Mutational analysis of a minibinder against a BMC domain-containing protein

The target was a BMC domain-containing protein from Acetomicrobium.

Target sequence: MALQWELIIAPSVSCKRIIKNRIRRGISSKEDQELLDSVKWGAVLILQGMVAQTIAAVDIATDIASVEAFEVMGNCPQHMPAVAIVGAVAEVERALEALKGGGKLQ

Starting binder sequence: HLSREEIRQGLLRIIMVGAEAGFKSEAVREASIQAVESFLAEHVGEEKGRVGARILREALEKNAKALSQARYNDEGSEALRSTVRSILEAIQ

All structures and outcomes described here were computed, and none was measured in an experiment.

1. The first round tested V17E in binder helix 1, where Val17 rested against target Val89. The mutation was predicted to weaken binding. Glu17 still touched Val89 but lay near target Glu93, so repulsion between the two carboxylates was the likely cost. The starting design remained the baseline.

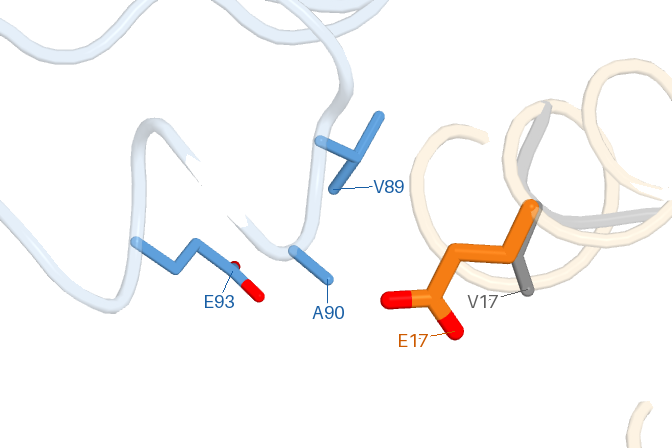
V17E beside target Val89, Ala90 and Glu93, with the old side chain in gray, the new one in orange and target residues in blue. In every panel, a dashed line is a polar contact in that particular model; only those that persist from model to model count as bonds in the text.

2. L12P+Y72L+D74N replaced residues that contacted target Ala10, Lys40 and Val13, respectively. By the model, this variant was far less likely to bind. It could not be placed reliably on the target. Proline may have disrupted helix 1, although its effect could not be separated from those of the other mutations.

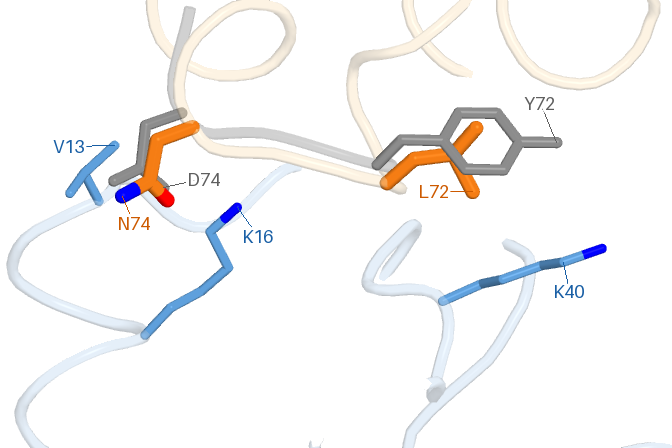
D74N and Y72L with target Val13, Lys16 and Lys40.

3. M16Q altered the helix 1 methionine that lay against target Ala10, Gly42 and Val89. The change was predicted to destabilize the complex. Gln16 reached the same residues, while binder Leu12 lost contact with Ala10. A polar amide probably suited this nonpolar patch less well than the thioether of methionine.

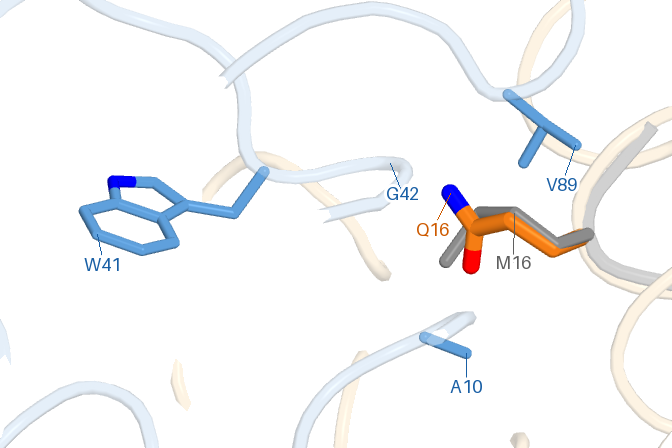
M16Q with target Ala10, Trp41, Gly42 and Val89.

4. R13S removed a helix 1 arginine that touched target Ile9 and formed a salt bridge with target Glu93. Binding was predicted to diminish. Ser13 made only a hydrogen bond to Glu93, and several other contacts shifted, with binder Asp74 gaining a salt bridge to target Lys16. Serine presumably lacked both the reach and the charge for this site.

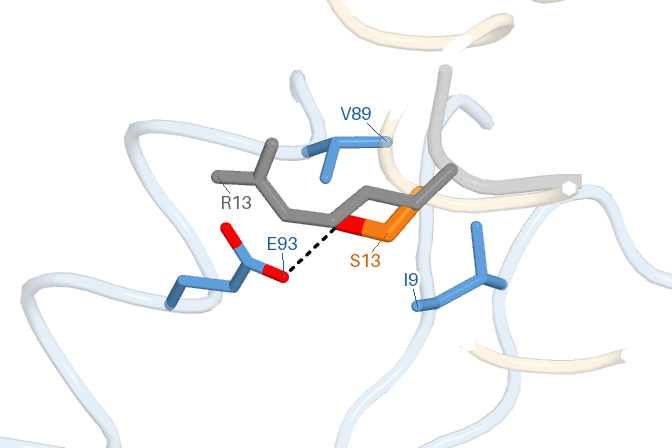
R13S with target Ile9, Val89 and Glu93.

5. Q9M+R13N+L80M changed the same arginine together with binder Gln9 and Leu80, which only grazed target Ile9 and Ala10, respectively. The combination was predicted to weaken binding. Met9 settled against target Leu7 and Ile9, Met80 remained peripheral, and Asn13 touched Ile9 and hydrogen-bonded to target Glu93. The added nonpolar contact may not have offset the lost salt bridge.

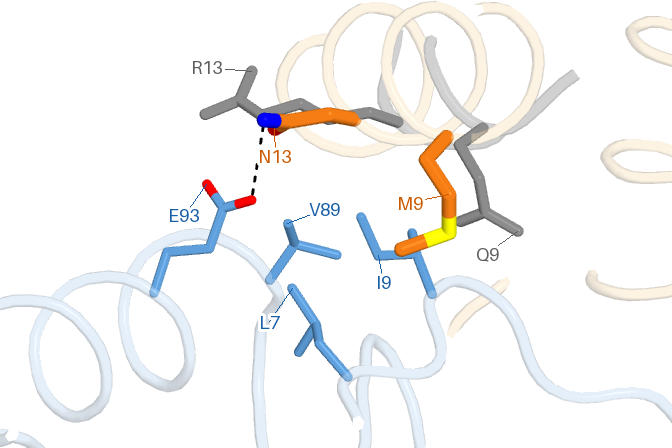
R13N and Q9M with target Leu7, Ile9, Val89 and Glu93.

6. D74S shortened a helix 5 residue that leaned on target Val13. A large destabilization of the complex was predicted. Ser74 still touched Val13, so the contacts did not explain the result. One possibility was the loss of attraction between the aspartate and nearby target Lys16.

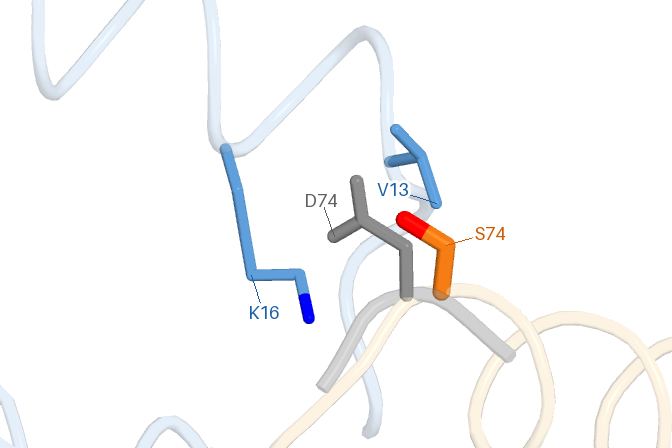
D74S with target Val13 and Lys16.

7. L12G+R13M+E20L fell within helix 1, where Leu12 met target Ala10, Arg13 paired with target Glu93, and Glu20 hydrogen-bonded to the backbone of target Val89. The model rated the variant much less likely to bind and gave no dependable arrangement of the complex. Glycine may have loosened the helix, and neither new hydrophobic side chain could replace the polar interaction it removed.

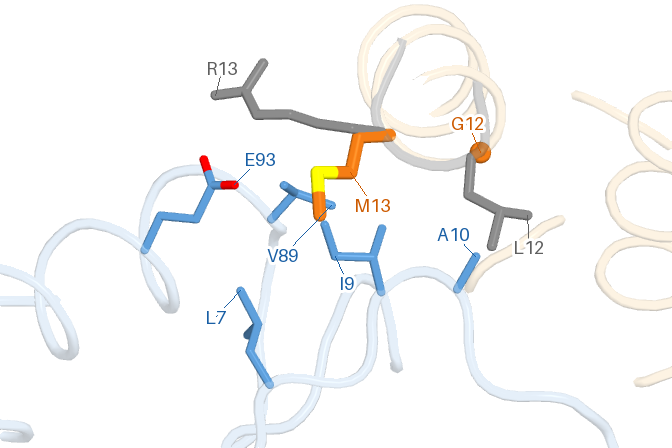
R13M and L12G, laid onto the earlier design's pose, with target Leu7, Ile9, Ala10, Val89 and Glu93.

8. E20D removed one methylene from the glutamate that touched target Ala88 and Val89 and bonded to the latter's backbone. This was predicted to diminish binding. Asp20 scarcely reached either residue, the hydrogen bond disappeared, and binder Val17 also lost contact with Val89. Because the charge was unchanged, side-chain length appeared to matter here.

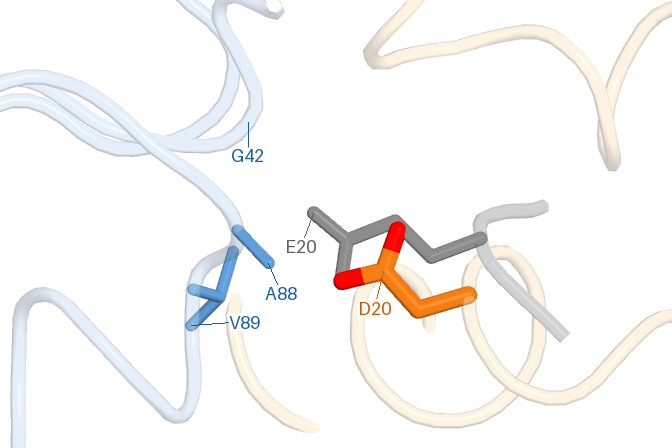
E20D with target Gly42, Ala88 and Val89.

9. R13K+M16L+E20F exchanged the helix 1 residues that engaged target Glu93, the patch around target Gly42, and the backbone of target Val89. Binding was predicted to weaken greatly, and no trustworthy bound structure emerged. Lysine preserved the positive charge, but branched leucine may have fitted poorly, and phenylalanine could not reproduce the glutamate's hydrogen bond.

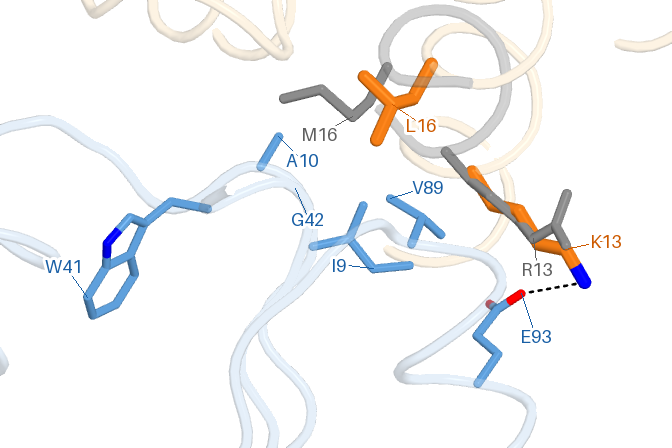
M16L and R13K with target Ile9, Ala10, Gly42, Val89 and Glu93.

10. M16R+A70Q+S77M replaced Met16 on its nonpolar patch, Ala70 at the fringe of target Lys16, and Ser77, which hydrogen-bonded to the backbone of target Pro11. The variant was less likely to bind, by the model. Arg16 kept the methionine's contacts and added target Ile9, Met77 touched target Ala10, and Gln70 found no lasting partner. Binder Arg71 lost its backbone hydrogen bond to target Trp41. That loss, or placing a charge on a nonpolar surface, could have contributed.

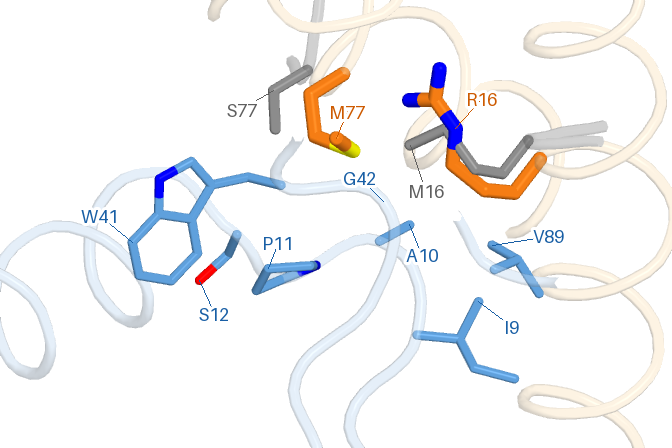
M16R and S77M with target Ile9, Ala10, Pro11, Gly42 and Val89.

11. M16F put an aromatic ring where methionine met target Ala10, Gly42 and Val89. It was predicted to destabilize the complex severely. The binder had no well-defined position on the target, suggesting that a rigid ring could not fit the space occupied by the flexible methionine.

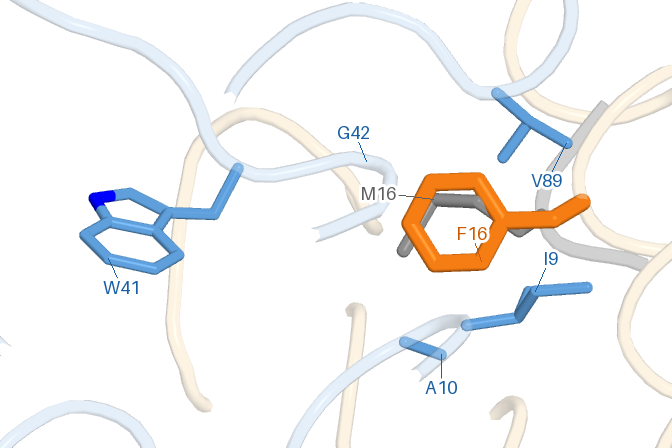
M16F with target Ile9, Ala10, Trp41, Gly42 and Val89.

12. G22N+R54A+S77T combined mutations at two positions lacking stable target contacts with one at Ser77, the helix 5 partner of the target Pro11 backbone. The set was predicted to strengthen binding and became the new baseline. Thr77 lay against target Ser12 and Val13 and hydrogen-bonded to target Lys16, while binder Leu12 drew back from target Ala10. Asn22 and Ala54 stayed out of the interface. Threonine, which offers a methyl group as well as a hydroxyl, was a plausible source of the gain, but it was not tested alone.

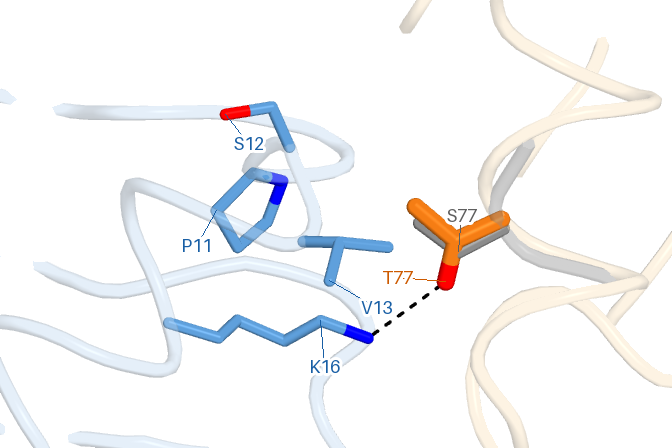
S77T with target Pro11, Ser12, Val13 and Lys16.

13. R13M, made on this new baseline, replaced the arginine that touched target Ile9 and paired with target Glu93. The prediction was for diminished binding. Met13 contacted target Ile9, Val89 and Glu93 without a salt bridge, and binder Thr77 slipped off target Ser12 and Val13. Together with the serine and asparagine variants, this suggested that position 13 needed its positive charge.

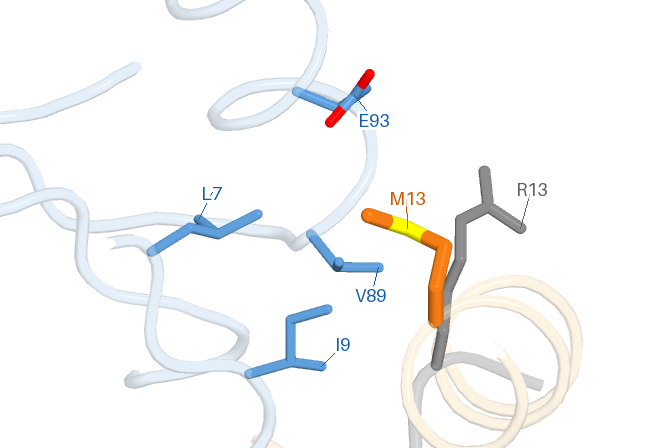
R13M with target Leu7, Ile9, Val89 and Glu93.

14. D74N+E78R+R81E redistributed charge along helix 5, where Asp74 and Glu78 touched target Val13, and Arg81 touched target Ser12 and bonded to the backbone of target Ala10. These mutations were predicted to destabilize the complex. Asn74 and Arg78 retained the Val13 contacts, while Glu81 stayed on Ser12 and bonded to the Val13 backbone instead. Removing acidic groups from the vicinity of target Lys16 may have been unfavorable, though no single cause was isolated.

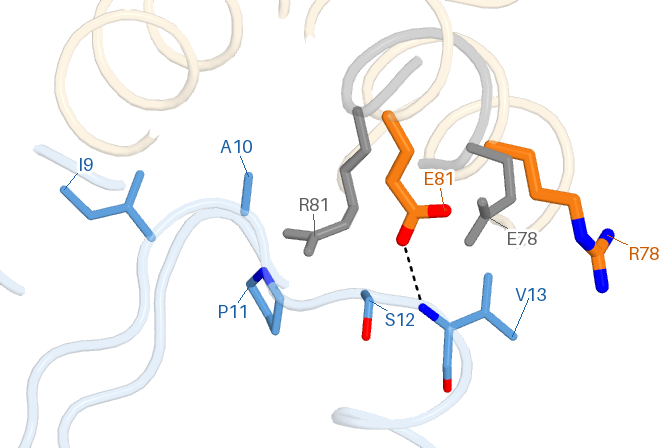
R81E and E78R with target Ala10, Pro11, Ser12 and Val13.

15. M16F was tested on the baseline containing Thr77, in which Met16 still contacted target Ala10, Gly42 and Val89. It was predicted to weaken binding sharply. Phe16 touched Ala10 and Val89 but not Gly42. Binder Tyr72 also parted from target Lys40, and Thr77 from target Ser12 and Val13, as though the ring had unseated other parts of the interface.

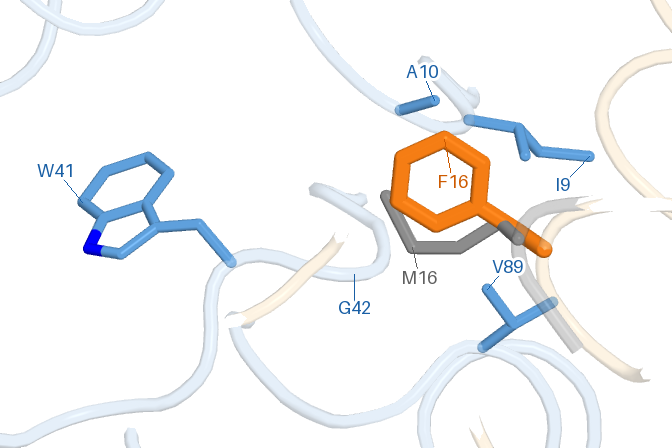
M16F with target Ala10, Trp41, Gly42 and Val89.

16. L12Q changed a helix 1 leucine that by now only brushed target Ile9 and Ala10. The mutation was predicted to boost binding and was carried forward. Gln12 hydrogen-bonded to the Ile9 backbone and rested on Ala10, while binder Thr77 and Leu80 gained close contact with target Lys16 and Ala10, respectively. The amide probably satisfied a backbone group to which leucine could not bond.

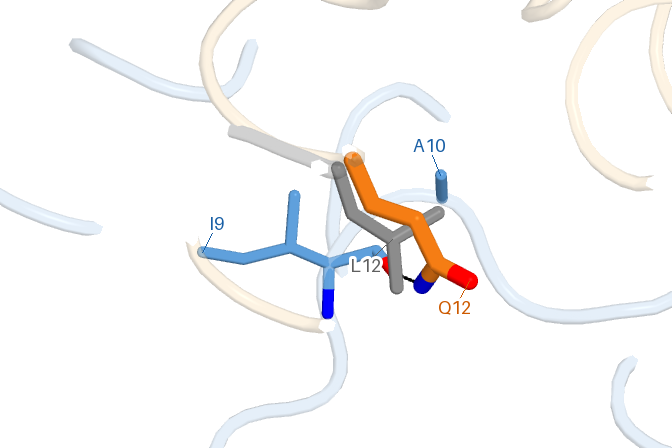
L12Q with target Ile9 and Ala10.

17. E20P+R71K+D74G altered Glu20 at the backbone of target Val89, Arg71 beside target Lys40 and Trp41, and Asp74 against target Val13. Binding became far less likely, by the model, and the contacts could not be reliably assigned. Proline and glycine both tend to destabilize helices, and they replaced residues that had already been sensitive to single mutations.

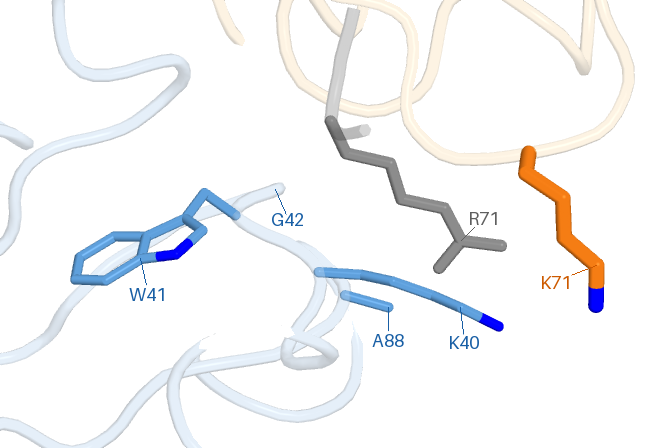
R71K, laid onto the earlier design's pose, with target Lys40, Trp41, Gly42 and Ala88.

18. E42K reversed the charge of a helix 2 residue that had no persistent contact with the target. Predicted binding was essentially unchanged, and the mutation was not retained. Lys42 likewise stayed clear of the target, which probably explained the lack of effect.

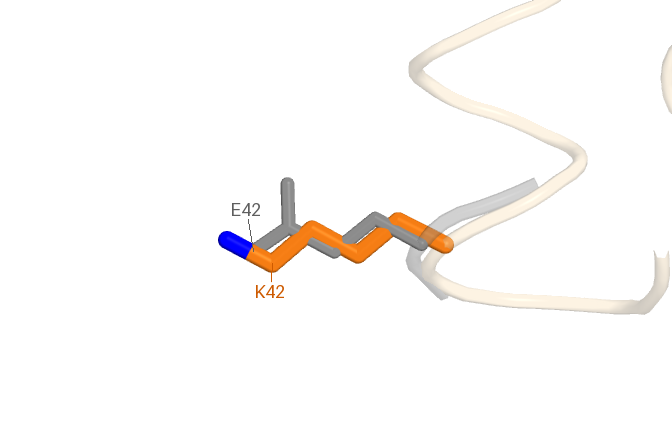
E42K, with no target residue close enough to be drawn.

19. R71A truncated a loop arginine that touched target Lys40 and Trp41, shared a backbone hydrogen bond with Trp41, and held its positive charge close to that of Lys40. The mutation was predicted to stabilize the complex and joined the baseline. Ala71 gave up the packing against Trp41 but kept the hydrogen bond and the Lys40 contact. Relief of charge repulsion was the likely benefit.

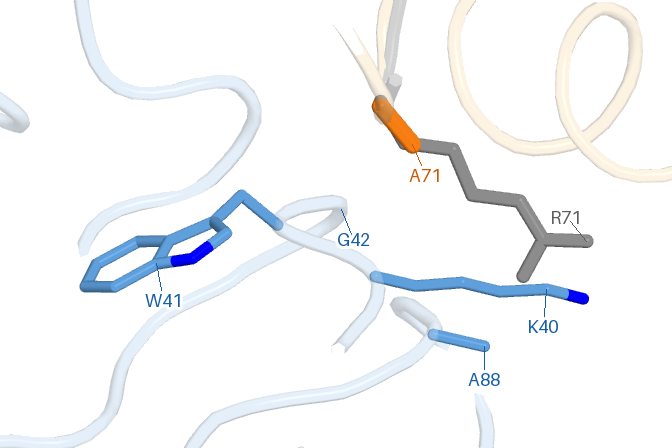
R71A with target Lys40, Trp41, Gly42 and Ala88.

The best design carried L12Q+G22N+R54A+R71A+S77T. By the model, it was far more likely to bind than the starting design, and its interface was predicted with confidence.

Final binder sequence: HLSREEIRQGLQRIIMVGAEANFKSEAVREASIQAVESFLAEHVGEEKGRVGAAILREALEKNAKALSQAAYNDEGTEALRSTVRSILEAIQ

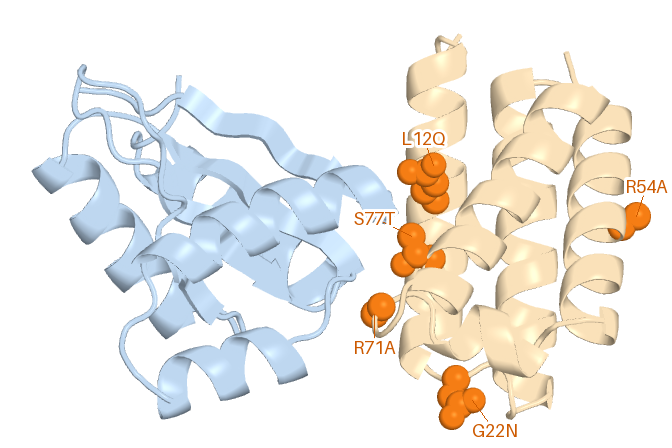
The final complex, with the target in pale blue, the binder in pale orange and the side chains that differ from the start as orange spheres.

Overall, the predictions favored a small nonpolar center surrounded by polar groups, several of them bonded to the target's backbone. In binder helix 1, this meant a flexible methionine at position 16 against target Ala10, Gly42 and Val89, with a nonpolar valine beside it at 17. Around these, the preferred residues were glutamine at 12 for the backbone of target Ile9, arginine at 13 for the salt bridge to target Glu93, and glutamate at 20, long enough to reach the backbone of target Val89.

Elsewhere in the binder, the predictions favored a small, uncharged residue at 71 that preserved backbone pairing with target Trp41, and aspartate at 74 beside target Val13. Threonine at 77, spanning target Ser12, Val13 and Lys16, was supported only as part of a combination. Binder Tyr72, Glu78, Leu80 and Arg81 completed the interface but were never varied alone. The predictions disfavored like charges near target Glu93 or Lys40, an aromatic or polar residue at binder position 16, a neutral one at 13, and shorter side chains at 20 or 74. Proline and glycine in the contacting helices also appeared best avoided, although they were tested only alongside other mutations.